Designing a minibinder against a carboxypeptidase regulatory-like domain-containing protein

The target is a carboxypeptidase regulatory-like domain-containing protein from Planctomycetia.

Target sequence: MKTHRIIAAALGLFVLAGCSGNSPKTYSVSGKVALVGGDTQKLAGHHIEVALATDPTVRAAGVIGPDGTFSLETLHAGAVLKGVKEGQYQVRILPADEDDNGTKLKKPPIAAKHFKFESSGLSLQVPTTGDVNLELSPR

Starting binder: MPPKIVKVEVQKRIVSAFMDDGDIFYFKLLKDGKLKPVPIFEPALDMYKEKYPDSFEKFIKEIEERAKEILKNQ

This is the structural model for those sequences.
């Protein structure tokens, strides 16, 4: 009778998977931000931040690279986790202290509406269907 | 007028300061009782510091004091 081997194997695999299950489910979120009519390289060092529309205390953020690329991370229970919890998010942009060349930024290159979740005009759904593409209006 | 702190929460040594304008600032509470901004959320705090430089030290100390009080009651 082979019934006992099946039961034991299934229980063993379940226990191993359970050891990693203390964290909330997150989904990979990455993509590009572009400055419409401007030099996207000026966005380097800016941050993208997202807030869950139904509970704005749920946040994720990431840094924008020189080519406009970003990936998001979530703060949960004292740990930074890759990815974002499921849901619909409002998006805002936070300016860098410096550009990619180390020059102090005195006037961010983007329209001021993007600094606030409620005026940004930007949103995203998690899980995503591939890379996210966001377009920012220039100053 | 700087935004006012509405609420401070502490979970596993992460301090969240909720502001009356809807912003939230995140810190790691160090063993010496000082706050270290969580890096991926630090630019929002930098914007606050840039806009209200004269109030910033007092603001940070207020969050520290509230966080310490919360931990004392846990």
């Amino acid at each position: 009778m082979k019934t006992h081997r099946i039961i034991a194997a299934a229980l063993g695999l379940f226990v191993l998977a359970g050891c990693s299950g203390n964290s909330p489910k997150t989904y990979s979120v990455s993509g590009k931000v572009a400055l419409v009519g401007g030099d996207t390289q000026k966005l380097a060092g800016h941050h993208i931040e997202v807030a869950l529309a139904t509970d704005p205390t749920v946040r994720a953020a990431g840094v924008i690279g020189p080519d406009g690329t970003f990936s998001l991370e979530t703060l949960h229970a004292g740990a930074v986790l890759k990815g974002v919890k499921e849901g619909q998010y409002q998006v805002r942009i936070l300016p860098a202290d410096e550009d990619d060349n180390g020059t102090k930024l005195k006037k961010p290159p983007i329209a001021a509406k993007h600094f606030k979740f409620e005026s940004s005009g930007l949103s995203l759904q998690v899980p995503t269907t591939g890379d996210v593409n966001l377009e920012l209006s220039p100053r | 007028m700087p935004p006012k702190i509405v609420k401070v929460e502490v979970q596993k040594r992460i301090v969240s300061a909720f502001m009356d304008d809807g912003d939230i600032f995140y810190f790691k509470l160090l063993k010496d009782g000082k706050l270290k901004p969580v890096p991926i959320f630090e630019p929002a705090l930098d914007m606050y510091k840039e806009k209200y430089p004269d109030s910033f030290e007092k603001f940070i100390k207020e969050i520290e004091e509230r966080a310490k009080e919360i931990l004392k009651n846990q």

All structures and binding outcomes here are predictions, with no laboratory measurement behind them.

Variant 1. Ile24Met and Tyr26Gln alter the binder's third strand. The starting design, for now the running best, has no reliable placement on the target, so the old residues have no assignable contacts. Predicted affinity decreases. The variant is not reliably placed either, leaving the result unexplained.

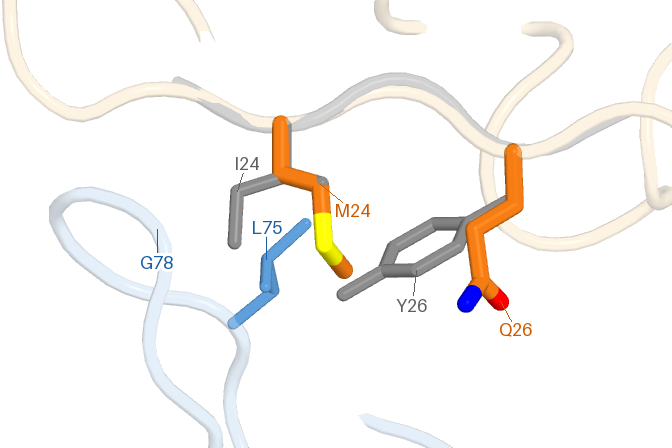
Ile24Met and Tyr26Gln near target Leu75 and Gly78, with the old binder overlaid on the new pose, old side chains gray, new ones orange and target residues blue. Dashes in these pictures mark polar contacts in a single prediction; the text counts only contacts that most of the models share.

Variant 2. Lys12Ala removes a charge from a binder loop, and Asp46Glu lengthens an acid in the first helix. Neither old residue has a known partner. The pair underperforms the starting design in silico, and no trustworthy pose emerges to show why.

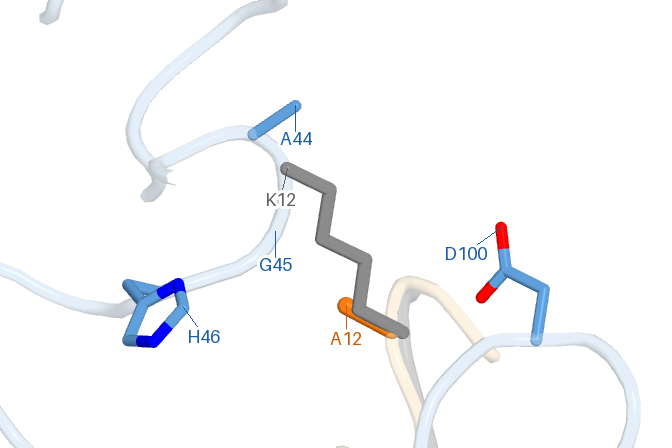
Lys12Ala near target Ala44, Gly45, His46 and Asp100, with the old binder overlaid.

Variant 3. Phe41Gly strips an aromatic ring from a binder loop, while Asp46His replaces the helix acid, again with no established contacts. The modelled interaction gets weaker. Placement remains uncertain, and the starting design stays the running best.

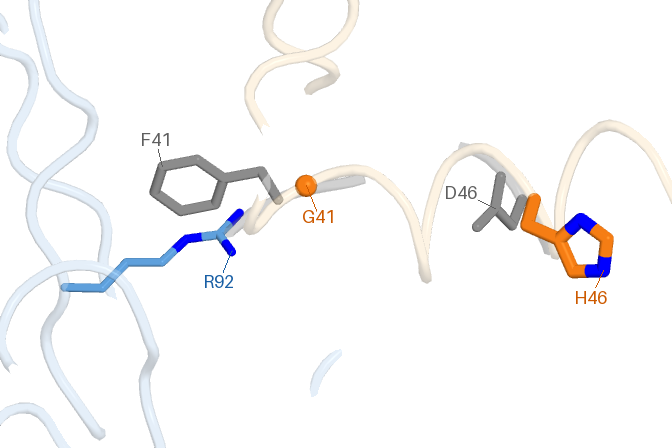
Phe41Gly and Asp46His with target Arg92, the old binder overlaid.

Variant 4. Glu42Lys and Pro43Ala change the beginning of the first helix, where neither old residue has a defined partner. Predicted affinity increases greatly, and both substitutions are carried forward. A credible pose appears: binder Ala43 rests against target His47, Leu94 and Ala96, while binder Lys42 grazes target His47, Ala96, Asp97 and Glu98. The charge reversal may relieve repulsion from those acids, and alanine may fit better than rigid proline, but their contributions cannot be separated.

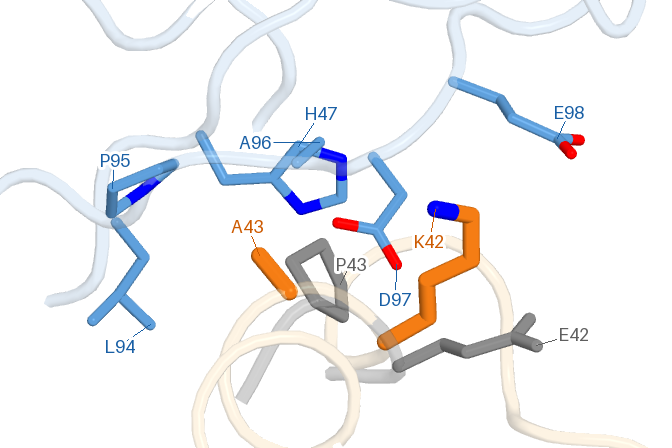
Glu42Lys and Pro43Ala with target His47 and Leu94 through Glu98.

Variant 5. Gly22Leu replaces a glycine whose backbone hydrogen-bonds to target Arg59, and Ala43Met enlarges the residue against target His47, Leu94 and Ala96. Relative to the new running best, this is computed to be highly unfavorable. The binder loses its defined pose, perhaps because one or both sites lack room for a large side chain.

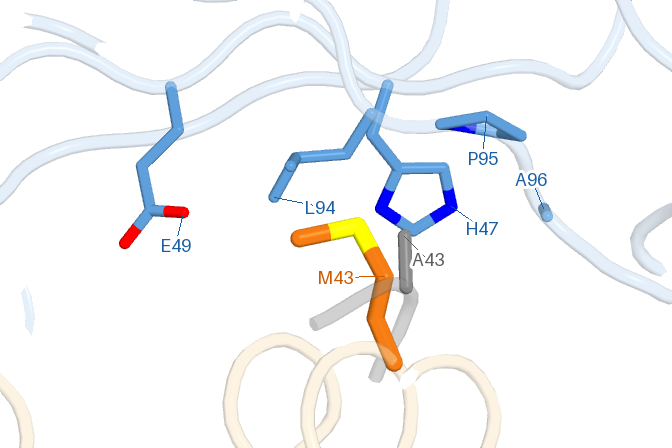
Ala43Met overlaid on the earlier pose, with target His47, Glu49, Leu94 and Ala96.

Variant 6. Phe41Glu replaces a ring lying against target Arg59, Ala60, Ala61 and Leu75. Ala44Ile enlarges a binder residue that just reaches target Arg92 and Leu94. Predicted affinity decreases sharply, and no dependable pose remains. Putting a charge on a largely nonpolar patch is a plausible cause, though the isoleucine could also crowd the interface.

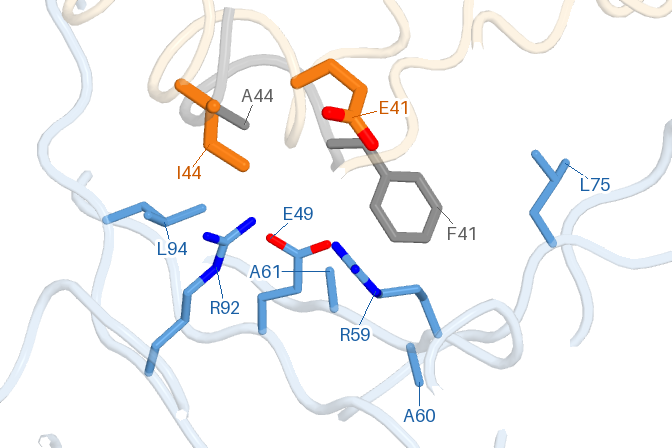
Phe41Glu and Ala44Ile overlaid on the earlier pose, with target Arg59, Ala61, Leu75, Arg92 and Leu94.

Variant 7. Asp23Lys reverses a charge that forms a salt bridge with target Arg92. Asp46Pro removes an acid that hydrogen-bonds to the backbone of target Asp97 while sitting near its negative charge. The modelled interaction gets much weaker, and the placement becomes uncertain. Lysine could repel the arginine, and proline, lacking a backbone amide hydrogen, could disrupt the helix.

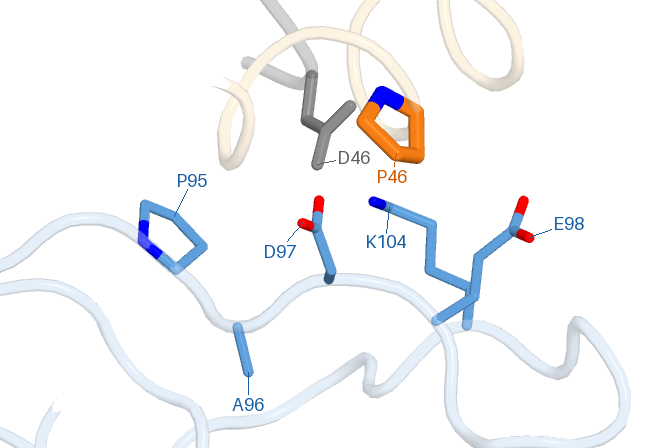
Asp46Pro with target Pro95 through Glu98 and Lys104.

Variant 8. Lys12Ile changes a loop residue that brushes target Ala77 and Gly78, and Glu50Ala shortens the salt-bridge partner of target Lys107. The variant underperforms by a wide margin in silico. Binder Ile12 settles against target Ala77, but binder Ala50 makes no lasting contact. The lost charge pair probably outweighs any added nonpolar contact, although removing the lysine may also matter.

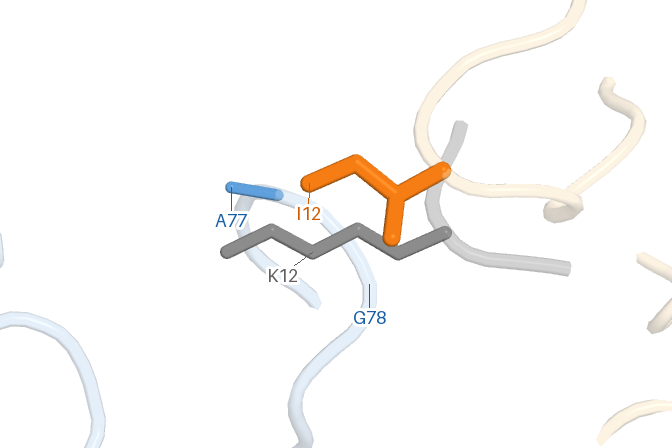
Lys12Ile with target Ala77 and Gly78.

Variant 9. Phe41Arg replaces the ring on target Arg59, Ala60, Ala61 and Leu75, while Glu50Asp shortens the acid paired with target Lys107. A large decrease in predicted affinity follows, with no settled pose. The new arginine may be repelled by target Arg59, and aspartate may be too short for the salt bridge.

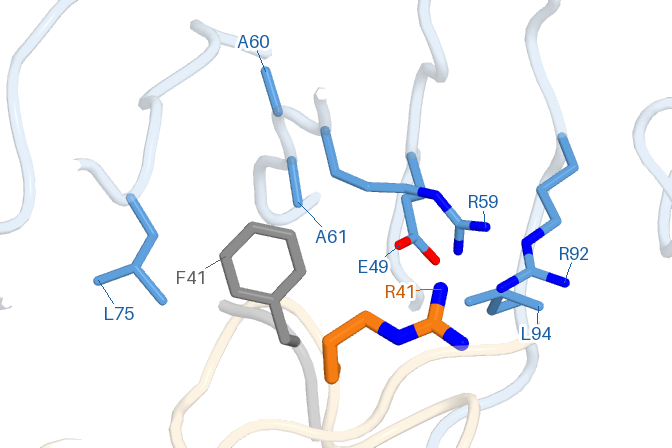
Phe41Arg overlaid on the earlier pose, with target Glu49, Arg59, Ala60, Ala61 and Leu75.

Variant 10. Ile14Leu changes a second-strand residue touching target Gly78, and Tyr26Met replaces a ring touching target Leu75. Together they are computed to be strongly unfavorable, and the binder can no longer be placed reliably. Both new residues are hydrophobic, which suggests that shape matters here: beta-branched and aromatic side chains generally suit strands.

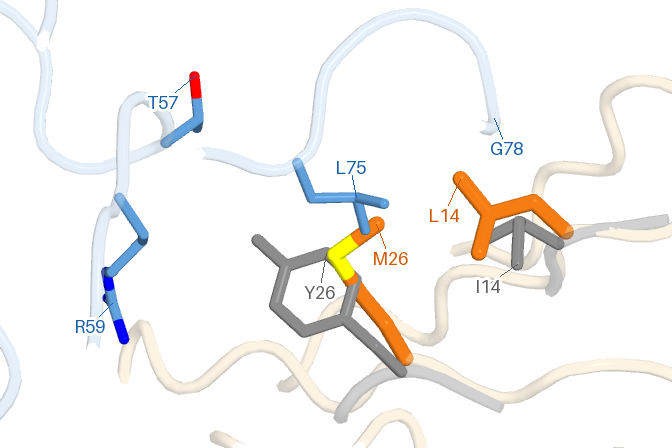
Ile14Leu and Tyr26Met overlaid on the earlier pose, with target Thr57, Arg59, Leu75 and Gly78.

Variant 11. Tyr26Ile exchanges the ring on target Leu75 for a branched chain, and Asp46Leu makes the neighbor of target Asp97 nonpolar. The modelled interaction gets far weaker, without a clear pose. Isoleucine may not reproduce the ring's reach, and a leucine side chain offers the target's acid no hydrogen bond.

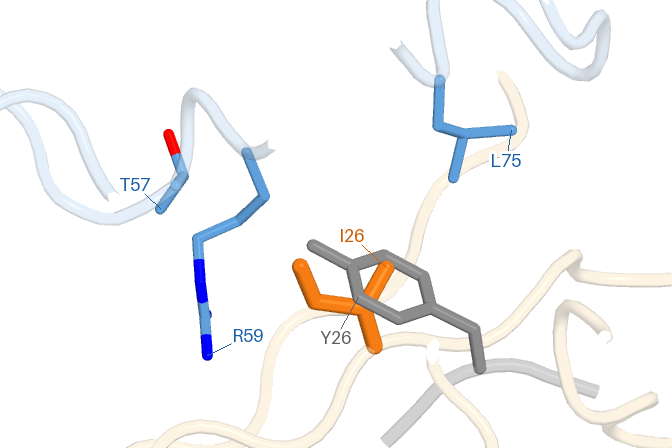
Tyr26Ile with target Thr57, Arg59 and Leu75.

Variant 12. Phe41Lys replaces the ring beside target Arg59 and Leu75, and Asp46Arg reverses the charge beside target Asp97. Predicted affinity decreases steeply, and the docking becomes ambiguous. Arginine might be expected to complement the target's acid, but its bulk or the loss of the phenylalanine could overwhelm any benefit.

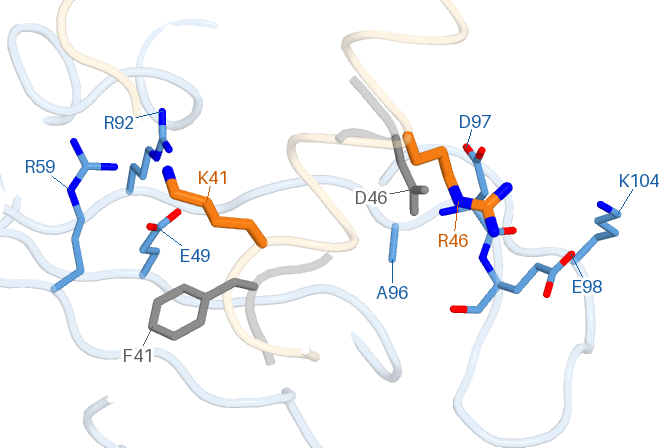
Phe41Lys and Asp46Arg overlaid on the earlier pose, with target Glu49, Arg59, Asp97 and Glu98.

Variant 13. Phe18Glu replaces a second-strand ring resting on target Thr57. Lys42Leu removes the charge skimming target His47, Ala96, Asp97 and Glu98. In silico, the variant underperforms heavily and finds no convincing placement. It may suffer from losing aromatic packing, attraction to the target's acidic loop, or both.

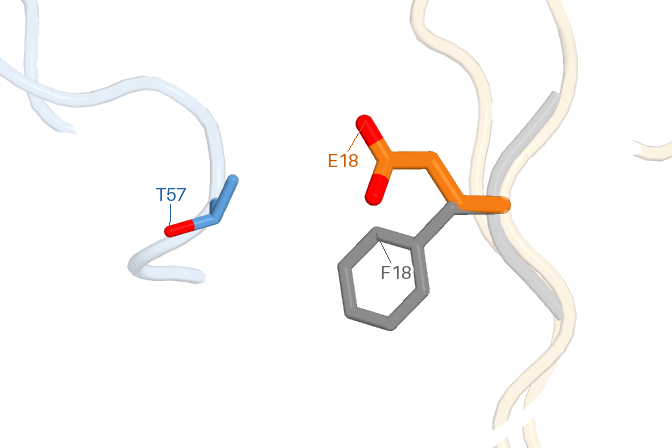
Phe18Glu overlaid on the earlier pose, with target Thr57.

Variant 14. Gln11Leu alters a first-strand residue against target Ala77, and Glu50Gln neutralizes the partner of target Lys107. The combination is computed to be very unfavorable, leaving the pose unresolved. Glutamine keeps glutamate's length, so the result fits a need for charge at binder position 50, though the leucine may share responsibility.

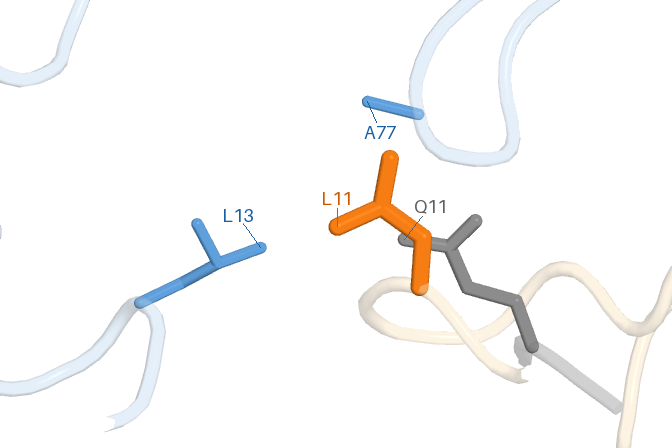
Gln11Leu with target Leu13 and Ala77.

Variant 15. Lys12Glu reverses the charge lightly touching target Ala77 and Gly78. Ile40Gln changes a loop residue that contacts target Ala61 and Glu73 and hydrogen-bonds through its backbone to target His47. The modelled interaction gets much weaker. Binder Glu12 now presses against target Ala77 and Gly78, while binder Gln40 trades the old contacts for a hydrogen bond to target Glu73. That bond seems a poor replacement for nonpolar packing and backbone pairing, although the charge reversal could contribute.

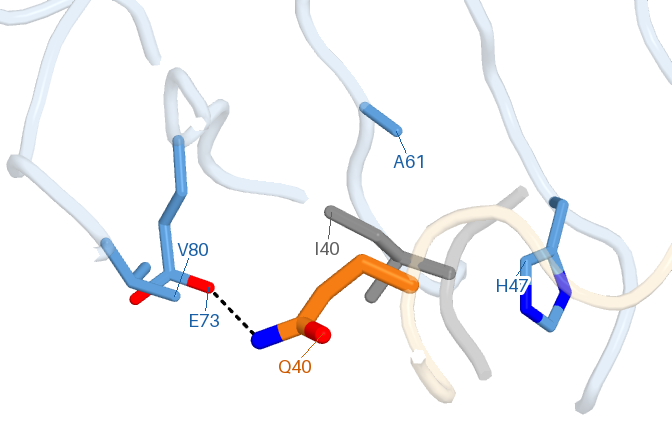
Ile40Gln with target His47, Ala61, Glu73 and Val80.

Variant 16. Gln11Asp shortens and charges the residue against target Ala77, and Gly22Ala adds a methyl group where the backbone bonds to target Arg59. Predicted affinity decreases greatly, with no reliable pose. Together with variant 5, this hints that binder position 22 needs glycine's size or backbone freedom, but neither variant isolates it.

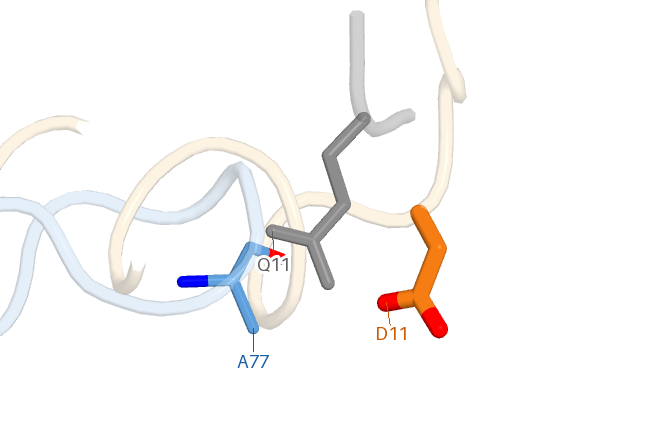
Gln11Asp overlaid on the earlier pose, with target Ala77.

Variant 17. Ile14Val trims the residue touching target Gly78, and Lys49Arg changes a helix residue with no persistent target contact. This variant outperforms the running best in silico, and both substitutions are kept. Binder Val14 touches target Leu75 as well as Gly78, and binder Arg49 forms a salt bridge with target Asp97. Arginine's reach may enable that pairing, while valine preserves the beta branching that leucine lacks. Either could account for the gain.

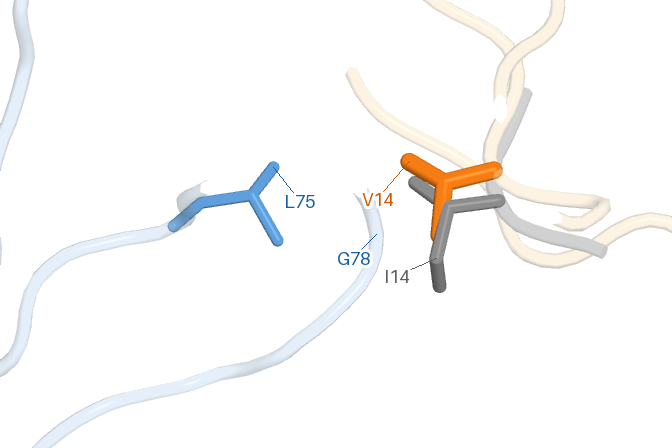
Ile14Val with target Leu75 and Gly78.

Variant 18. Ile40Tyr changes the residue contacting target His47, Ala61 and Glu73, and Met47Phe replaces a helix side chain nestled against target Leu94, Pro95 and Phe115. The pair is computed to be highly unfavorable against the updated running best. The pose becomes uncertain, possibly because a rigid ring is too bulky for at least one site.

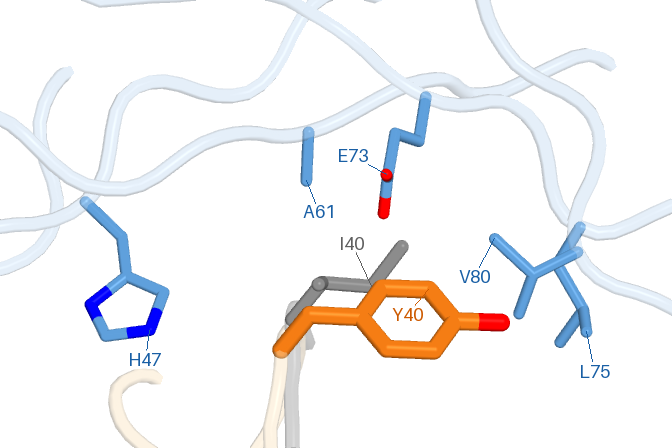
Ile40Tyr with target His47, Ala61, Glu73, Leu75 and Val80.

Variant 19. Lys28Ile changes a third-strand residue without a stable target contact, and Asp46Ser replaces the acid lying against the like-charged target Asp97. The modelled interaction gets stronger, and both substitutions are retained. Binder Ser46 hydrogen-bonds to target Asp97, while binder Ile28 gains no lasting contact. Exchanging repulsion for a hydrogen bond is the likely reason, though isoleucine might help by stabilizing the strand.

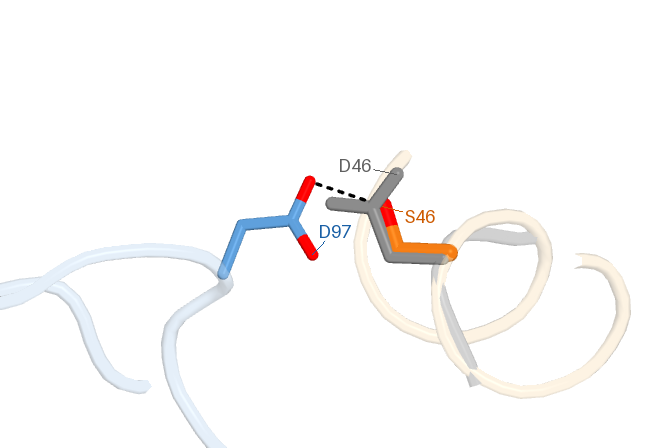
Asp46Ser with target Asp97.

Variant 19 is the best design overall, carrying Ile14Val, Lys28Ile, Glu42Lys, Pro43Ala, Asp46Ser and Lys49Arg. It far outperforms the start in silico, and its interface is predicted with confidence.

Final binder: MPPKIVKVEVQKRVVSAFMDDGDIFYFILLKDGKLKPVPIFKAALSMYREKYPDSFEKFIKEIEERAKEILKNQ

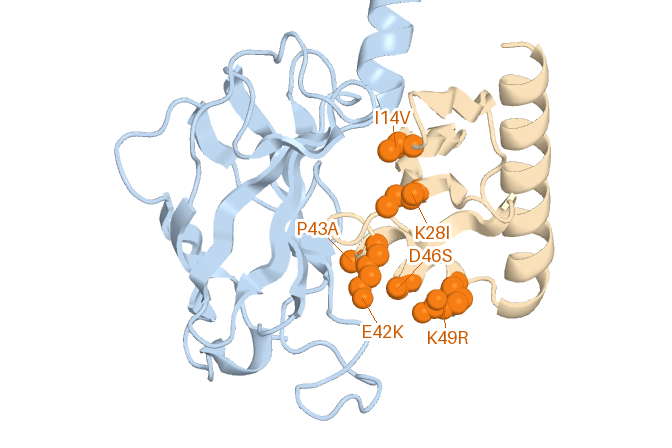
The final complex, with the target pale blue, the binder pale orange and side chains that differ from the start as orange spheres.

The predictions favor a binder that combines closely fitted nonpolar contacts with complementary charges. Because substitutions come in pairs, each positional preference is an inference. In the binder's loop, the favored residues are Ile40, against target Ala61 and Glu73, and aromatic Phe41, against target Glu49, Arg59, Ala60, Ala61 and Leu75. In the helix, small Ala43 fits target His47 and Leu94, and flexible Met47 covers target Leu94, Pro95 and Phe115. The strands supply Gln11, beta-branched Val14 and aromatic Tyr26 for the target's Leu75 to Gly78 stretch, and Phe18, Ile24 and the Gly22 backbone for the patch around target Thr57 and Arg59.

Among polar contacts, the predictions favor binder Asp23 opposite target Arg92, and binder Glu50 opposite a target lysine, Lys104 in the final model and Lys107 earlier. Around target Asp97, they prefer a small, neutral hydrogen-bond donor at binder position 46, with Arg49 and Lys42 supplying positive charge. They argue against charged replacements for the binder's Phe18 or Phe41, added bulk at positions 22 and 43, rings at 40 and 47, a polar side chain at 40, and loss of Tyr26, Asp23 or Glu50.